# Reshaping an antibody interface against an acyl carrier protein

The starting design was an antibody Fv of 230 residues, modelled against a largely helical face of an acyl carrier protein from Streptosporangiaceae. Every structure and binding outcome described here was computed, and none was measured in an experiment.

Target sequence: MPETDQKSFEILARTVHEVAGVPTAAIRRESLLVEDLGLDSLALVEVMYVLEERLNIAVPEESLADVKTVMDLLDLF

Starting design: VH: EVQLVESGGGLVQPGRSLRLSCAASGFTFSKNFMHWVRQAPGKGLEWVSGIHDKRIVIGYADSVKGRFTISRDNAKNSLYLQMNSLRAEDTALYYCAKEEFIPSSYGFLMDVWGQGTMVTVSS VL: DIQMTQSPSSVSASVGDRVTITCRATQGINNRLAWYQQKPGKAPKLLIYAASSLQSGVPSRFSGSGSGTDFTLTISSLQPEDFATYYCQQRYSSSYTFGGGTKVEIK

Backbone model:
Amino acid sequence: MPETDQKSFEILARTVHEVAGVPTAAIRRESLLVEDLGLDSLALVEVMYVLEERLNIAVPEESLADVKTVMDLLDLF
Amino acid sequence: EVQLVESGGGLVQPGRSLRLSCAASGFTFSKNFMHWVRQAPGKGLEWVSGIHDKRIVIGYADSVKGRFTISRDNAKNSLYLQMNSLRAEDTALYYCAKEEFIPSSYGFLMDVWGQGTMVTVSS
Amino acid sequence: DIQMTQSPSSVSASVGDRVTITCRATQGINNRLAWYQQKPGKAPKLLIYAASSLQSGVPSRFSGSGSGTDFTLTISSLQPEDFATYYCQQRYSSSYTFGGGTKVEIK
């Protein structure tokens, strides 16, 4: 696995934990953000806001419509 | 200087509609969560609704669900509240508020408020 | 919705007194709690965010503490300008609820 992909995953997992309290051990790339991790729309927006800040990347609003899994979210970065 | 100015309040009869506006300046509007908070005369604060920077609605207070609609126009730096089927209980001063993210503490906070626009629903 | 129970509803105090206001949530909200001050005819002013972080420009006599369900705002030595109504607010999930308010009055 590329080192950059693993680092992004680790940042995402930490962010989800810090925003929503989800244990990092429960977070996998195939996890469904809503159904598996329990993120409501507010939590998802907060995670996105923090990720954009940490990774210094702006994600277009239209890209979010198809995001369901952790991997989908990672692919935006 | 960061500023929020509400407008569109007034006296209306029950069952009628009103549209509130909030003009924002002095900050990057498209990067902030925006909220409506109301306060009935002599009463406490009640959150009404919020909308995040991606224009997805955060939610509505149960007392206004199905009747009120929050929206924003990032190009015009404006926040709106469409209020339909107004009731006497909706009588309040309506504040616009900006929510900011503070990275060092992971805090989200309503740091800037407008002065409010008064809505009176009376026969 | 997460309900916020704020107490007391009012307190009479003198300049120099230590004032403590509490706020309790019906479920855990981590540190997602803010405190506001409101004077008659004015918009609320943010004092404390993230339970304990002092907003810029707020005097150090104000402090916040707590996490989870139980939170406290403390004014260490009440000043004349501190007579106002204080509100807590949770910002944890898709709901934002305020406490009922605490009016701090001149004794």
């Amino acid at each position: 696995m590329p080192e950059t992909d693993q680092k992004s995953f680790e940042i995402l997992a930490r962010t989800v934990h810090e925003v929503a309290g989800v244990p990092t051990a429960a977070i996998r790339r195939e996890s469904l953000l809503v159904e598996d991790l329990g993120l409501d729309s507010l939590a998802l927006v907060e995670v996105m806001y923090v990720l954009e800040e940490r990774l210094n990347i702006a994600v277009p609003e239209e890209s979010l419509a198809d995001v369901k899994t952790v991997m989908d979210l990672l692919d935006l970065f | 200087e960061v500023q929020l100015v509400e407008s569109g309040g007034g006296l209306v009869q029950p069952g009628r509609s009103l549209r509130l506006s909030c003009a924002a300046s002095g900050f990057t509007f498209s990067k902030n969560f925006m909220h409506w908070v109301r306060q009935a005369p002599g009463k406490g604060l009640e959150w009404v609704s919020g909308i995040h920077d991606k224009r997805i609605v955060i939610g509505y207070a149960d007392s206004v669900k199905g009747r009120f609609t929050i929206s924003r126009d990032n190009a015009k730096n404006s926040l709106y509240l469409q209020m339909n089927s107004l009731r006497a209980e909706d009588t309040a001063l309506y504040y616009c508020a900006k929510e900011e993210f503070i990275p060092s503490s992971y805090g989200f906070l309503m740091d800037v408020w407008g002065q409010g626009t008064m809505v009176t629903v009376s026969s | 919705d997460i309900q916020m129970t704020q107490s007391p509803s009012s307190v009479s105090a003198s300049v120099g007194d230590r004032v403590t206001i509490t706020c309790r949530a019906t479920q855990g909200i981590n540190n997602r709690l803010a405190w506001y001050q409101q004077k008659p005819g004015k918009a609320p002013k943010l004092l404390i965010y993230a339970a304990s972080s002092l907003q810029s420009g707020v005097p150090s006599r104000f402090s916040g503490s707590g996490s989870g369900t139980d939170f406290t705002l403390t004014i260490s030595s009440l000043q004349p300008e501190d007579f106002a109504t204080y509100y807590c607010q949770q910002r944890y999930s898709s709901s934002y609820t305020f406490g009922g308010g605490t009016k701090v009055e001149i004794k």

Binder residues are marked HC for the heavy chain or LC for the light chain, and numbering runs sequentially along each chain.

In the starting pose, CDR-H3 laid HC Phe101, Tyr106 and Phe108 across the target surface around Tyr49 and Val50. HC Phe33 and His52 rested on target Val45, while HC Ile58 and LC Tyr96 met target Leu42.

Acidic residues bordered this hydrophobic patch. Target Glu46 formed salt bridges with LC Arg32 and Arg91, target Glu52 with HC Lys54, and target Glu61 with HC Arg55. Each trial began from the best design so far and was compared with it.

## Trial 1: HC F101L

The HC F101L variant was predicted to lose affinity for the target. HC Phe101, in CDR-H3, had lain against target Tyr49, Val50 and Glu53. Leucine is also hydrophobic, but it lacks the broad, flat ring that probably suited this surface. The variant could not be placed reliably, so its contacts were unknown. The starting design was kept.

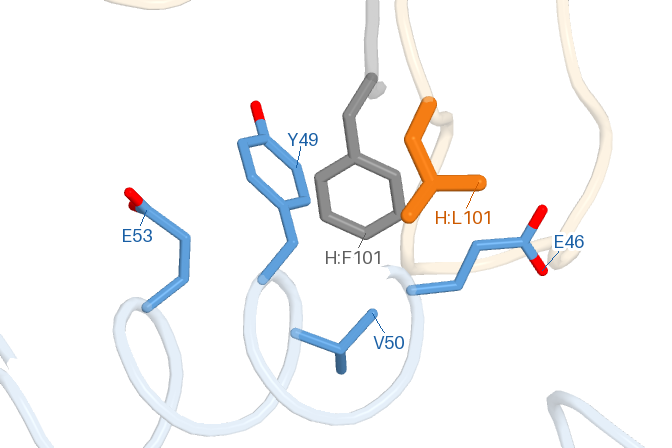
HC F101L beside target Glu46, Tyr49, Val50 and Glu53, with the old side chain in gray, the new one in orange and the target residues in blue. Dashes in these pictures mark polar contacts in a single prediction; the text counts only contacts that most of the models share.

## Trial 2: HC H52F, HC K54Y and LC S94N

Following HC H52F, HC K54Y and LC S94N, the target was expected to be bound better than by the starting design. In CDR-H2, HC His52 had touched only target Val45, whereas phenylalanine also reached Met48, Tyr49 and Glu61, a mostly nonpolar setting that suits its ring. In CDR-L3, LC Ser94 had only grazed the target, and the longer asparagine hydrogen-bonded to target Asp40.

HC Tyr54 made no lasting contact, giving up the lysine's salt bridge to target Glu52 and hydrogen bond to the backbone of target Val59. Target Glu61 also switched its salt bridge from HC Arg55 to HC Lys31. The new contacts plausibly outweighed the losses, though no single mutation could be credited. All three were carried forward.

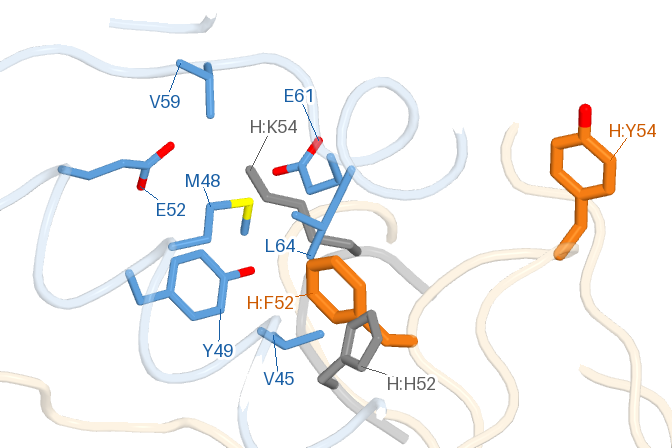
HC H52F and K54Y with target Val45, Met48, Tyr49, Glu52, Val59, Glu61 and Leu64.

## Trial 3: LC N94K

Modelling suggested that, upon LC N94K, the binder lost a great deal of affinity. LC Asn94 had hydrogen-bonded to target Asp40. Lysine might seem a natural partner for an aspartate, but the variant yielded no trustworthy pose. One inference is that this site favored a compact amide over a long, charged chain. Asparagine stayed.

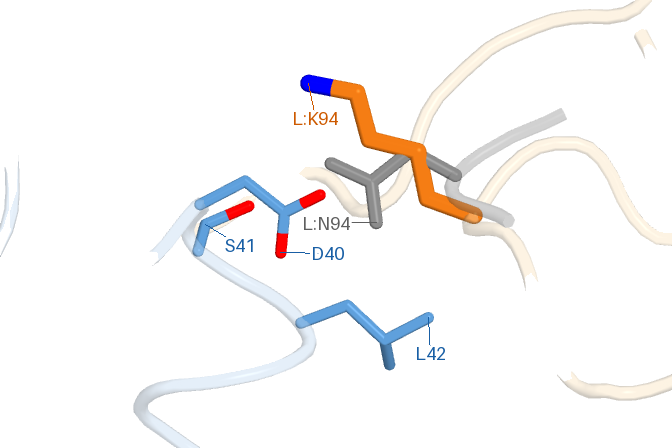
LC N94K with target Asp40, Ser41 and Leu42.

## Trial 4: HC I56S

The HC I56S variant was compared with the best design so far, and its predicted binding was judged worse. HC Ile56, in CDR-H2, had covered target Leu64 and Ala65, while the small, polar serine found no stable partner. The pose shifted, bringing HC Tyr54 onto target Val45 and Met48 but separating HC Lys31 from its salt bridge with target Glu61. Isoleucine probably helped seat the loop through hydrophobic contact, and it was retained.

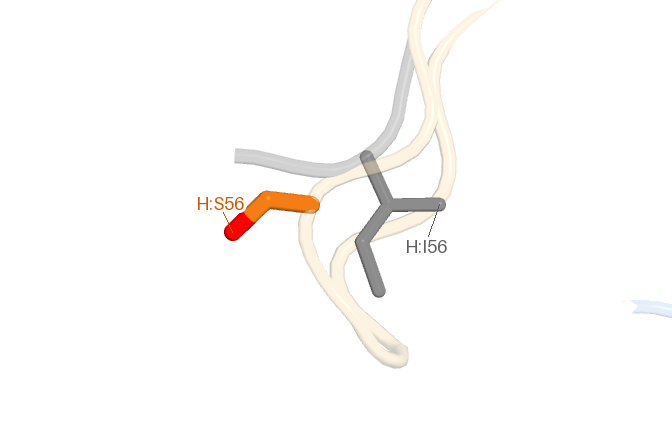
HC I56S, with the old binder laid onto the new pose and no target residue near enough to draw.

## Trial 5: HC S30K

The HC S30K variant's computed binding roughly paralleled that of the best design so far. HC Ser30, in CDR-H1, had brushed target Glu61, and lysine lay against it without forming a salt bridge. Because HC Lys31 already paired with that glutamate, another positive charge may have had little to add. The mutation was not kept.

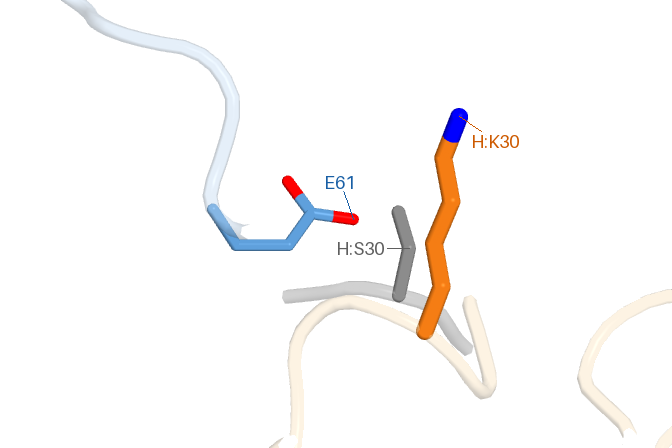
HC S30K with target Glu61.

## Trial 6: HC F33L

Within the binder, the HC F33L change increased predicted affinity. In CDR-H1, HC Phe33 had contacted target Leu42 and Val45, and leucine kept only Val45. Elsewhere, HC Phe52 reached target Leu64, and LC Asn94 gained hydrogen bonds to target Ser41 and the backbone of Leu42. A hydrogen bond from the backbone of HC Ser104 to target Glu53 was lost.

A smaller side chain may have let the surrounding loops settle more snugly, which is a reason to look beyond the mutated residue. HC F33L was carried forward.

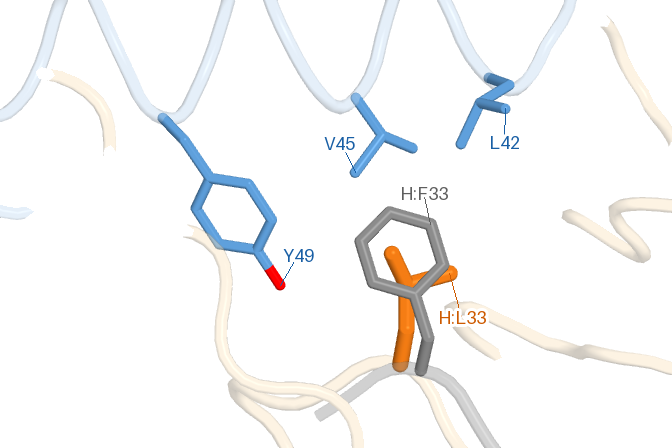
HC F33L with target Leu42, Val45 and Tyr49.

## Trial 7: LC Y92H

The LC Y92H variant was predicted to gain affinity for the target. Neither tyrosine nor histidine at this CDR-L3 position touched the target consistently, so the contacts did not explain the result. An indirect effect on neighboring LC Arg91 or Asn94 was only a possibility. The mutation joined the best design so far.

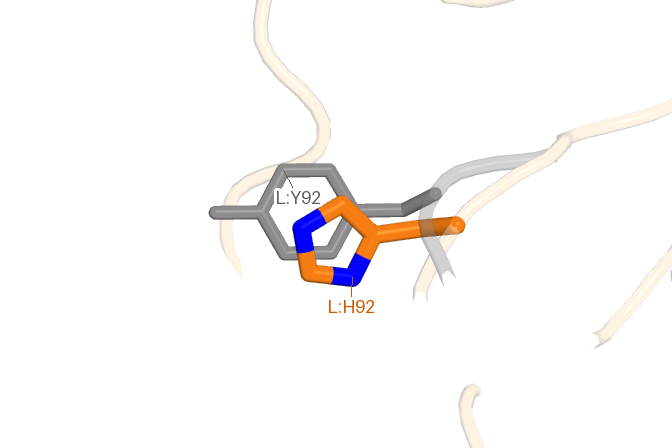
LC Y92H, with no target residue near enough to draw.

## Trial 8: HC R55H

Following HC R55H, the target was expected to be bound far more weakly. By this stage HC Arg55, in CDR-H2, formed a salt bridge with target Asp66, hydrogen-bonded to the backbone of target Glu62 and leaned on target Ala65. Histidine, shorter and mostly neutral, kept only the contact with Ala65. The salt bridge between HC Lys31 and target Glu61 also disappeared. Arginine's reach and charge seemed suited to this acidic edge, and it stayed.

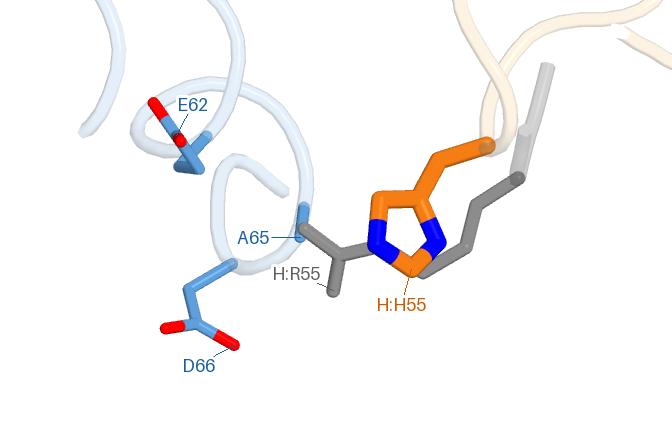
HC R55H with target Glu62, Ala65 and Asp66.

## Trial 9: HC R55S

Modelling suggested that, upon HC R55S, the binder's affinity fell steeply. Serine held none of the arginine's contacts with target Glu62, Ala65 and Asp66, and HC Phe52 came away from target Met48 and Glu61. Both replacements at this position could form hydrogen bonds, so polarity alone appeared insufficient without length and positive charge. Arginine was again retained.

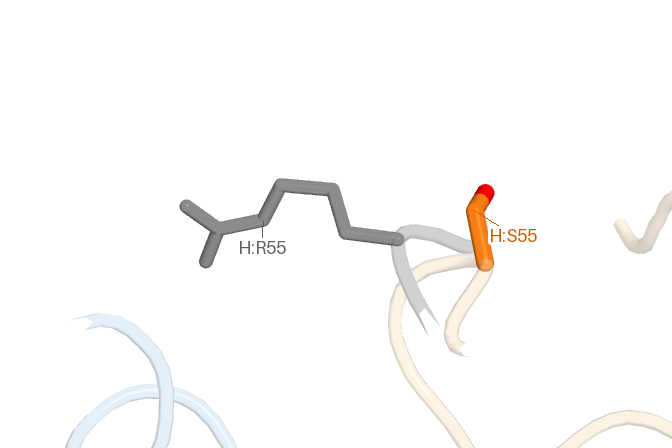
HC R55S, with the old binder laid onto the new pose and no target residue close enough to show.

## Trial 10: HC S104L

Set against the best design so far, the HC S104L variant was judged far worse in predicted binding. HC Ser104, in CDR-H3, had only skimmed target Glu53. Leucine contacted target Glu18 and Val50, and its backbone hydrogen-bonded to target Glu46.

However, the pose moved. HC Phe52 lost target Met48 and Glu61, and HC Lys31 lost its backbone hydrogen bond to target Tyr49. The added bulk apparently won local contacts at the expense of the wider fit, so serine stayed.

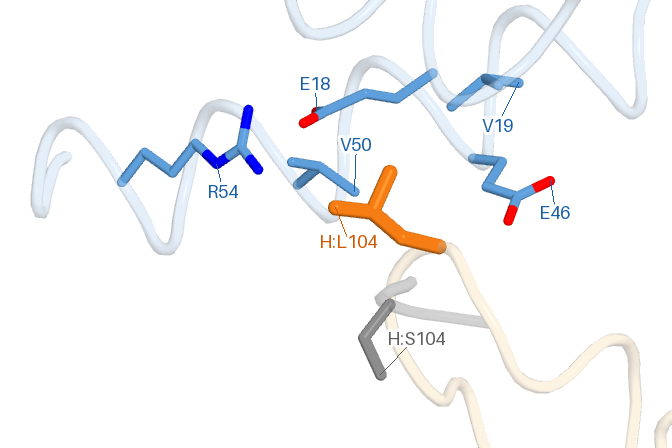
HC S104L with target Glu18, Val19, Glu46, Val50 and Arg54, the old binder laid onto the new pose.

## Trial 11: LC Y96R

The LC Y96R variant's computed binding fell far short of the best design so far. LC Tyr96, in CDR-L3, had rested on target Leu42. No dependable pose emerged with arginine, but a charged group would probably be a poor substitute for an aromatic ring beside a leucine, even on an acidic target. The mutation was dropped.

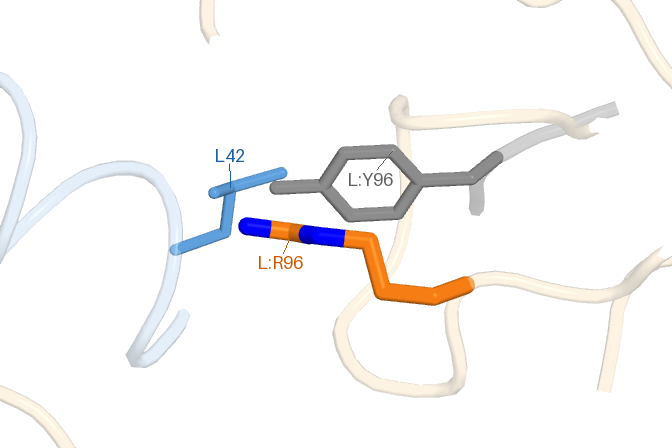
LC Y96R with target Leu42.

## Trial 12: LC Y96H

The LC Y96H change greatly decreased the binder's predicted affinity. Histidine scarcely reached target Leu42, which tyrosine had covered. Although HC Phe108 gained contact with target Glu46 and Tyr49, HC Phe52 lost target Met48 and Glu61, and HC Lys31 lost its salt bridge. Together with the arginine result, this suggested that target Leu42 favored a large, mostly nonpolar partner. Tyrosine was kept.

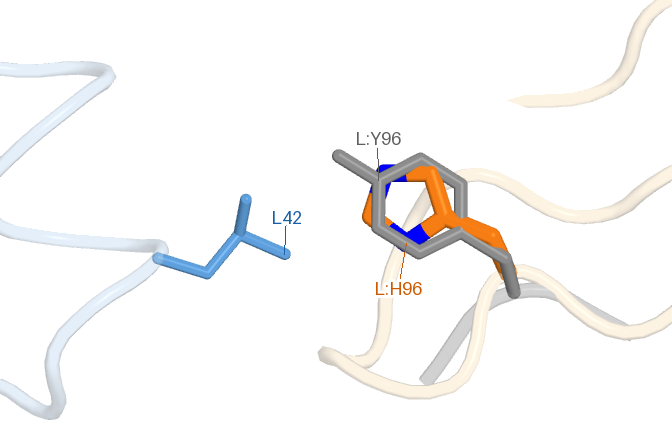
LC Y96H with target Leu42.

## Trial 13: HC K31Y

The HC K31Y variant was predicted to lose much of its affinity. HC Lys31, in CDR-H1, had paired with target Glu61 through its side chain and hydrogen-bonded to target Tyr49 through its backbone. Tyrosine removed the charge and added a rigid ring. Either could have mattered, but the variant's placement was too uncertain to tell. Lysine remained.

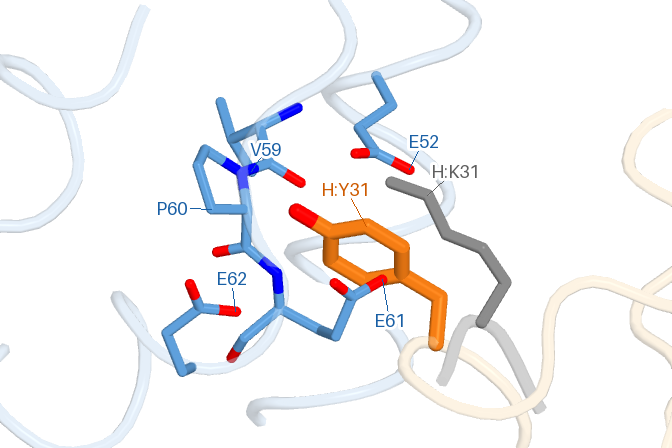
HC K31Y laid onto the earlier design's pose, with target Glu52, Val59, Pro60, Glu61 and Glu62.

## Trial 14: HC K31R, HC V57T and HC Y106I

Following HC K31R, V57T and Y106I, the target was expected to be bound far worse than by the best design so far. Arginine preserved the charge that HC Lys31 had offered target Glu61, though in a different shape. HC Val57, in CDR-H2, had made only glancing contact with target Ser41. HC Tyr106, in CDR-H3, had lain on target Val19 and Val50 and made a hydrogen bond to target Glu18, which an isoleucine side chain cannot do.

Losing the tyrosine was a plausible cause, but without a reliable pose or separate variants the blame could not be assigned. None of the mutations was kept.

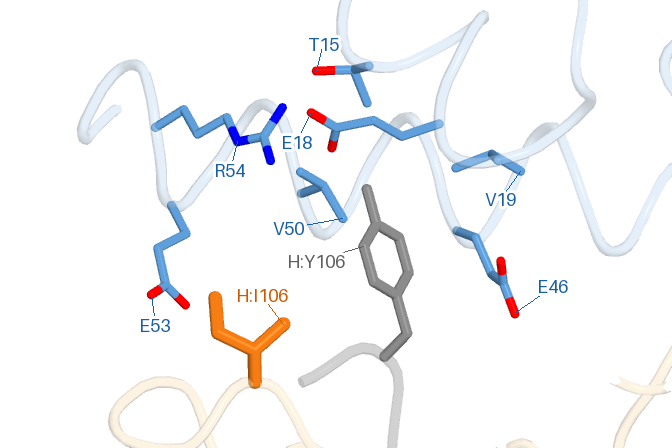
HC Y106I laid onto the earlier design's pose, with target residues including Glu18, Val19, Val50 and Arg54.

## Trial 15: HC S30A, HC I58L and LC N94L

Modelling suggested that, upon HC S30A, HC I58L and LC N94L, the binder suffered a large loss of affinity. HC Ala30, like the serine, hardly met target Glu61. In CDR-H2, HC Leu58 kept the isoleucine's contact with target Ser41 but lost Leu42. LC Leu94 had no persistent contact, forfeiting the asparagine's hydrogen bonds to target Ser41 and the Leu42 backbone. The salt bridges of HC Lys31 and Arg55 also broke.

A need for the amide at LC position 94 would fit both this trial and trial 3, although its share was not isolated here. All three mutations were discarded.

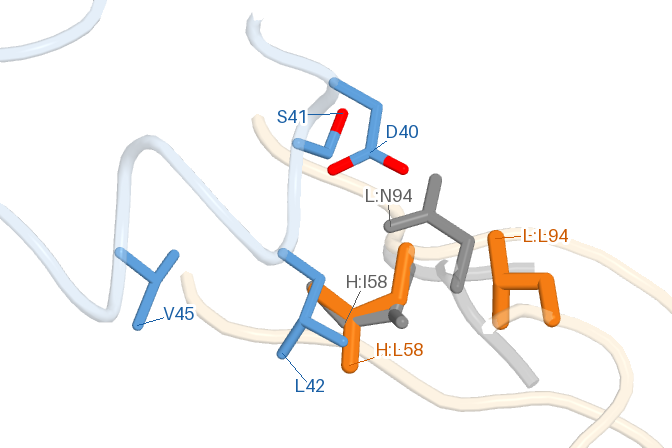
HC I58L and LC N94L with target Asp40, Ser41, Leu42 and Val45.

## The final design

The best design overall came from trial 7 and carried HC F33L, H52F and K54Y with LC Y92H and S94N. Its predicted binding was far better than that of the starting design, and its interface was modelled with moderate confidence.

Final design: VH: EVQLVESGGGLVQPGRSLRLSCAASGFTFSKNLMHWVRQAPGKGLEWVSGIFDYRIVIGYADSVKGRFTISRDNAKNSLYLQMNSLRAEDTALYYCAKEEFIPSSYGFLMDVWGQGTMVTVSS VL: DIQMTQSPSSVSASVGDRVTITCRATQGINNRLAWYQQKPGKAPKLLIYAASSLQSGVPSRFSGSGSGTDFTLTISSLQPEDFATYYCQQRHSNSYTFGGGTKVEIK

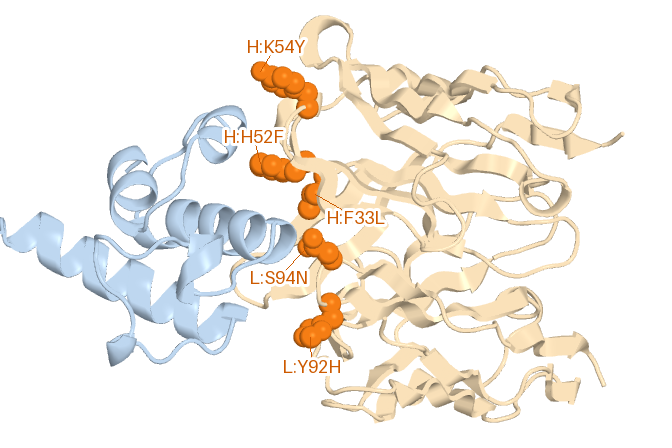
The whole final complex, with the target in pale blue, the binder in pale orange and the side chains that differ from the start as orange spheres.

## What this target wants from a binder

The predictions favored aromatic and branched side chains over the target's hydrophobic patch. HC Phe52 spanned target Val45, Met48, Tyr49 and Leu64, and HC Phe101 covered target Tyr49 and Val50. LC Tyr96 and HC Ile58 met target Leu42, while HC Ile56 lay on target Leu64 and Ala65. At HC position 33, leucine was preferred to the larger phenylalanine.

Around the patch, they favored well-placed positive charges: HC Lys31 for target Glu61, HC Arg55 for target Asp66, and the unvaried LC Arg32 and Arg91 for target Glu46. Neutral hydrogen bonding completed the rim, with LC Asn94 beside target Asp40 to Leu42 and HC Tyr106 at target Glu18. Histidine was preferred at LC position 92 for no evident reason.

The predictions argued against shrinking HC Phe101, Ile56 or Arg55, replacing HC Lys31 with tyrosine, or adding leucine's bulk at HC Ser104. They also disfavored a charged or smaller polar residue in place of LC Tyr96, and lysine in place of LC Asn94. Although the target was acidic, simply adding positive charge brought no predicted gain at any position tried.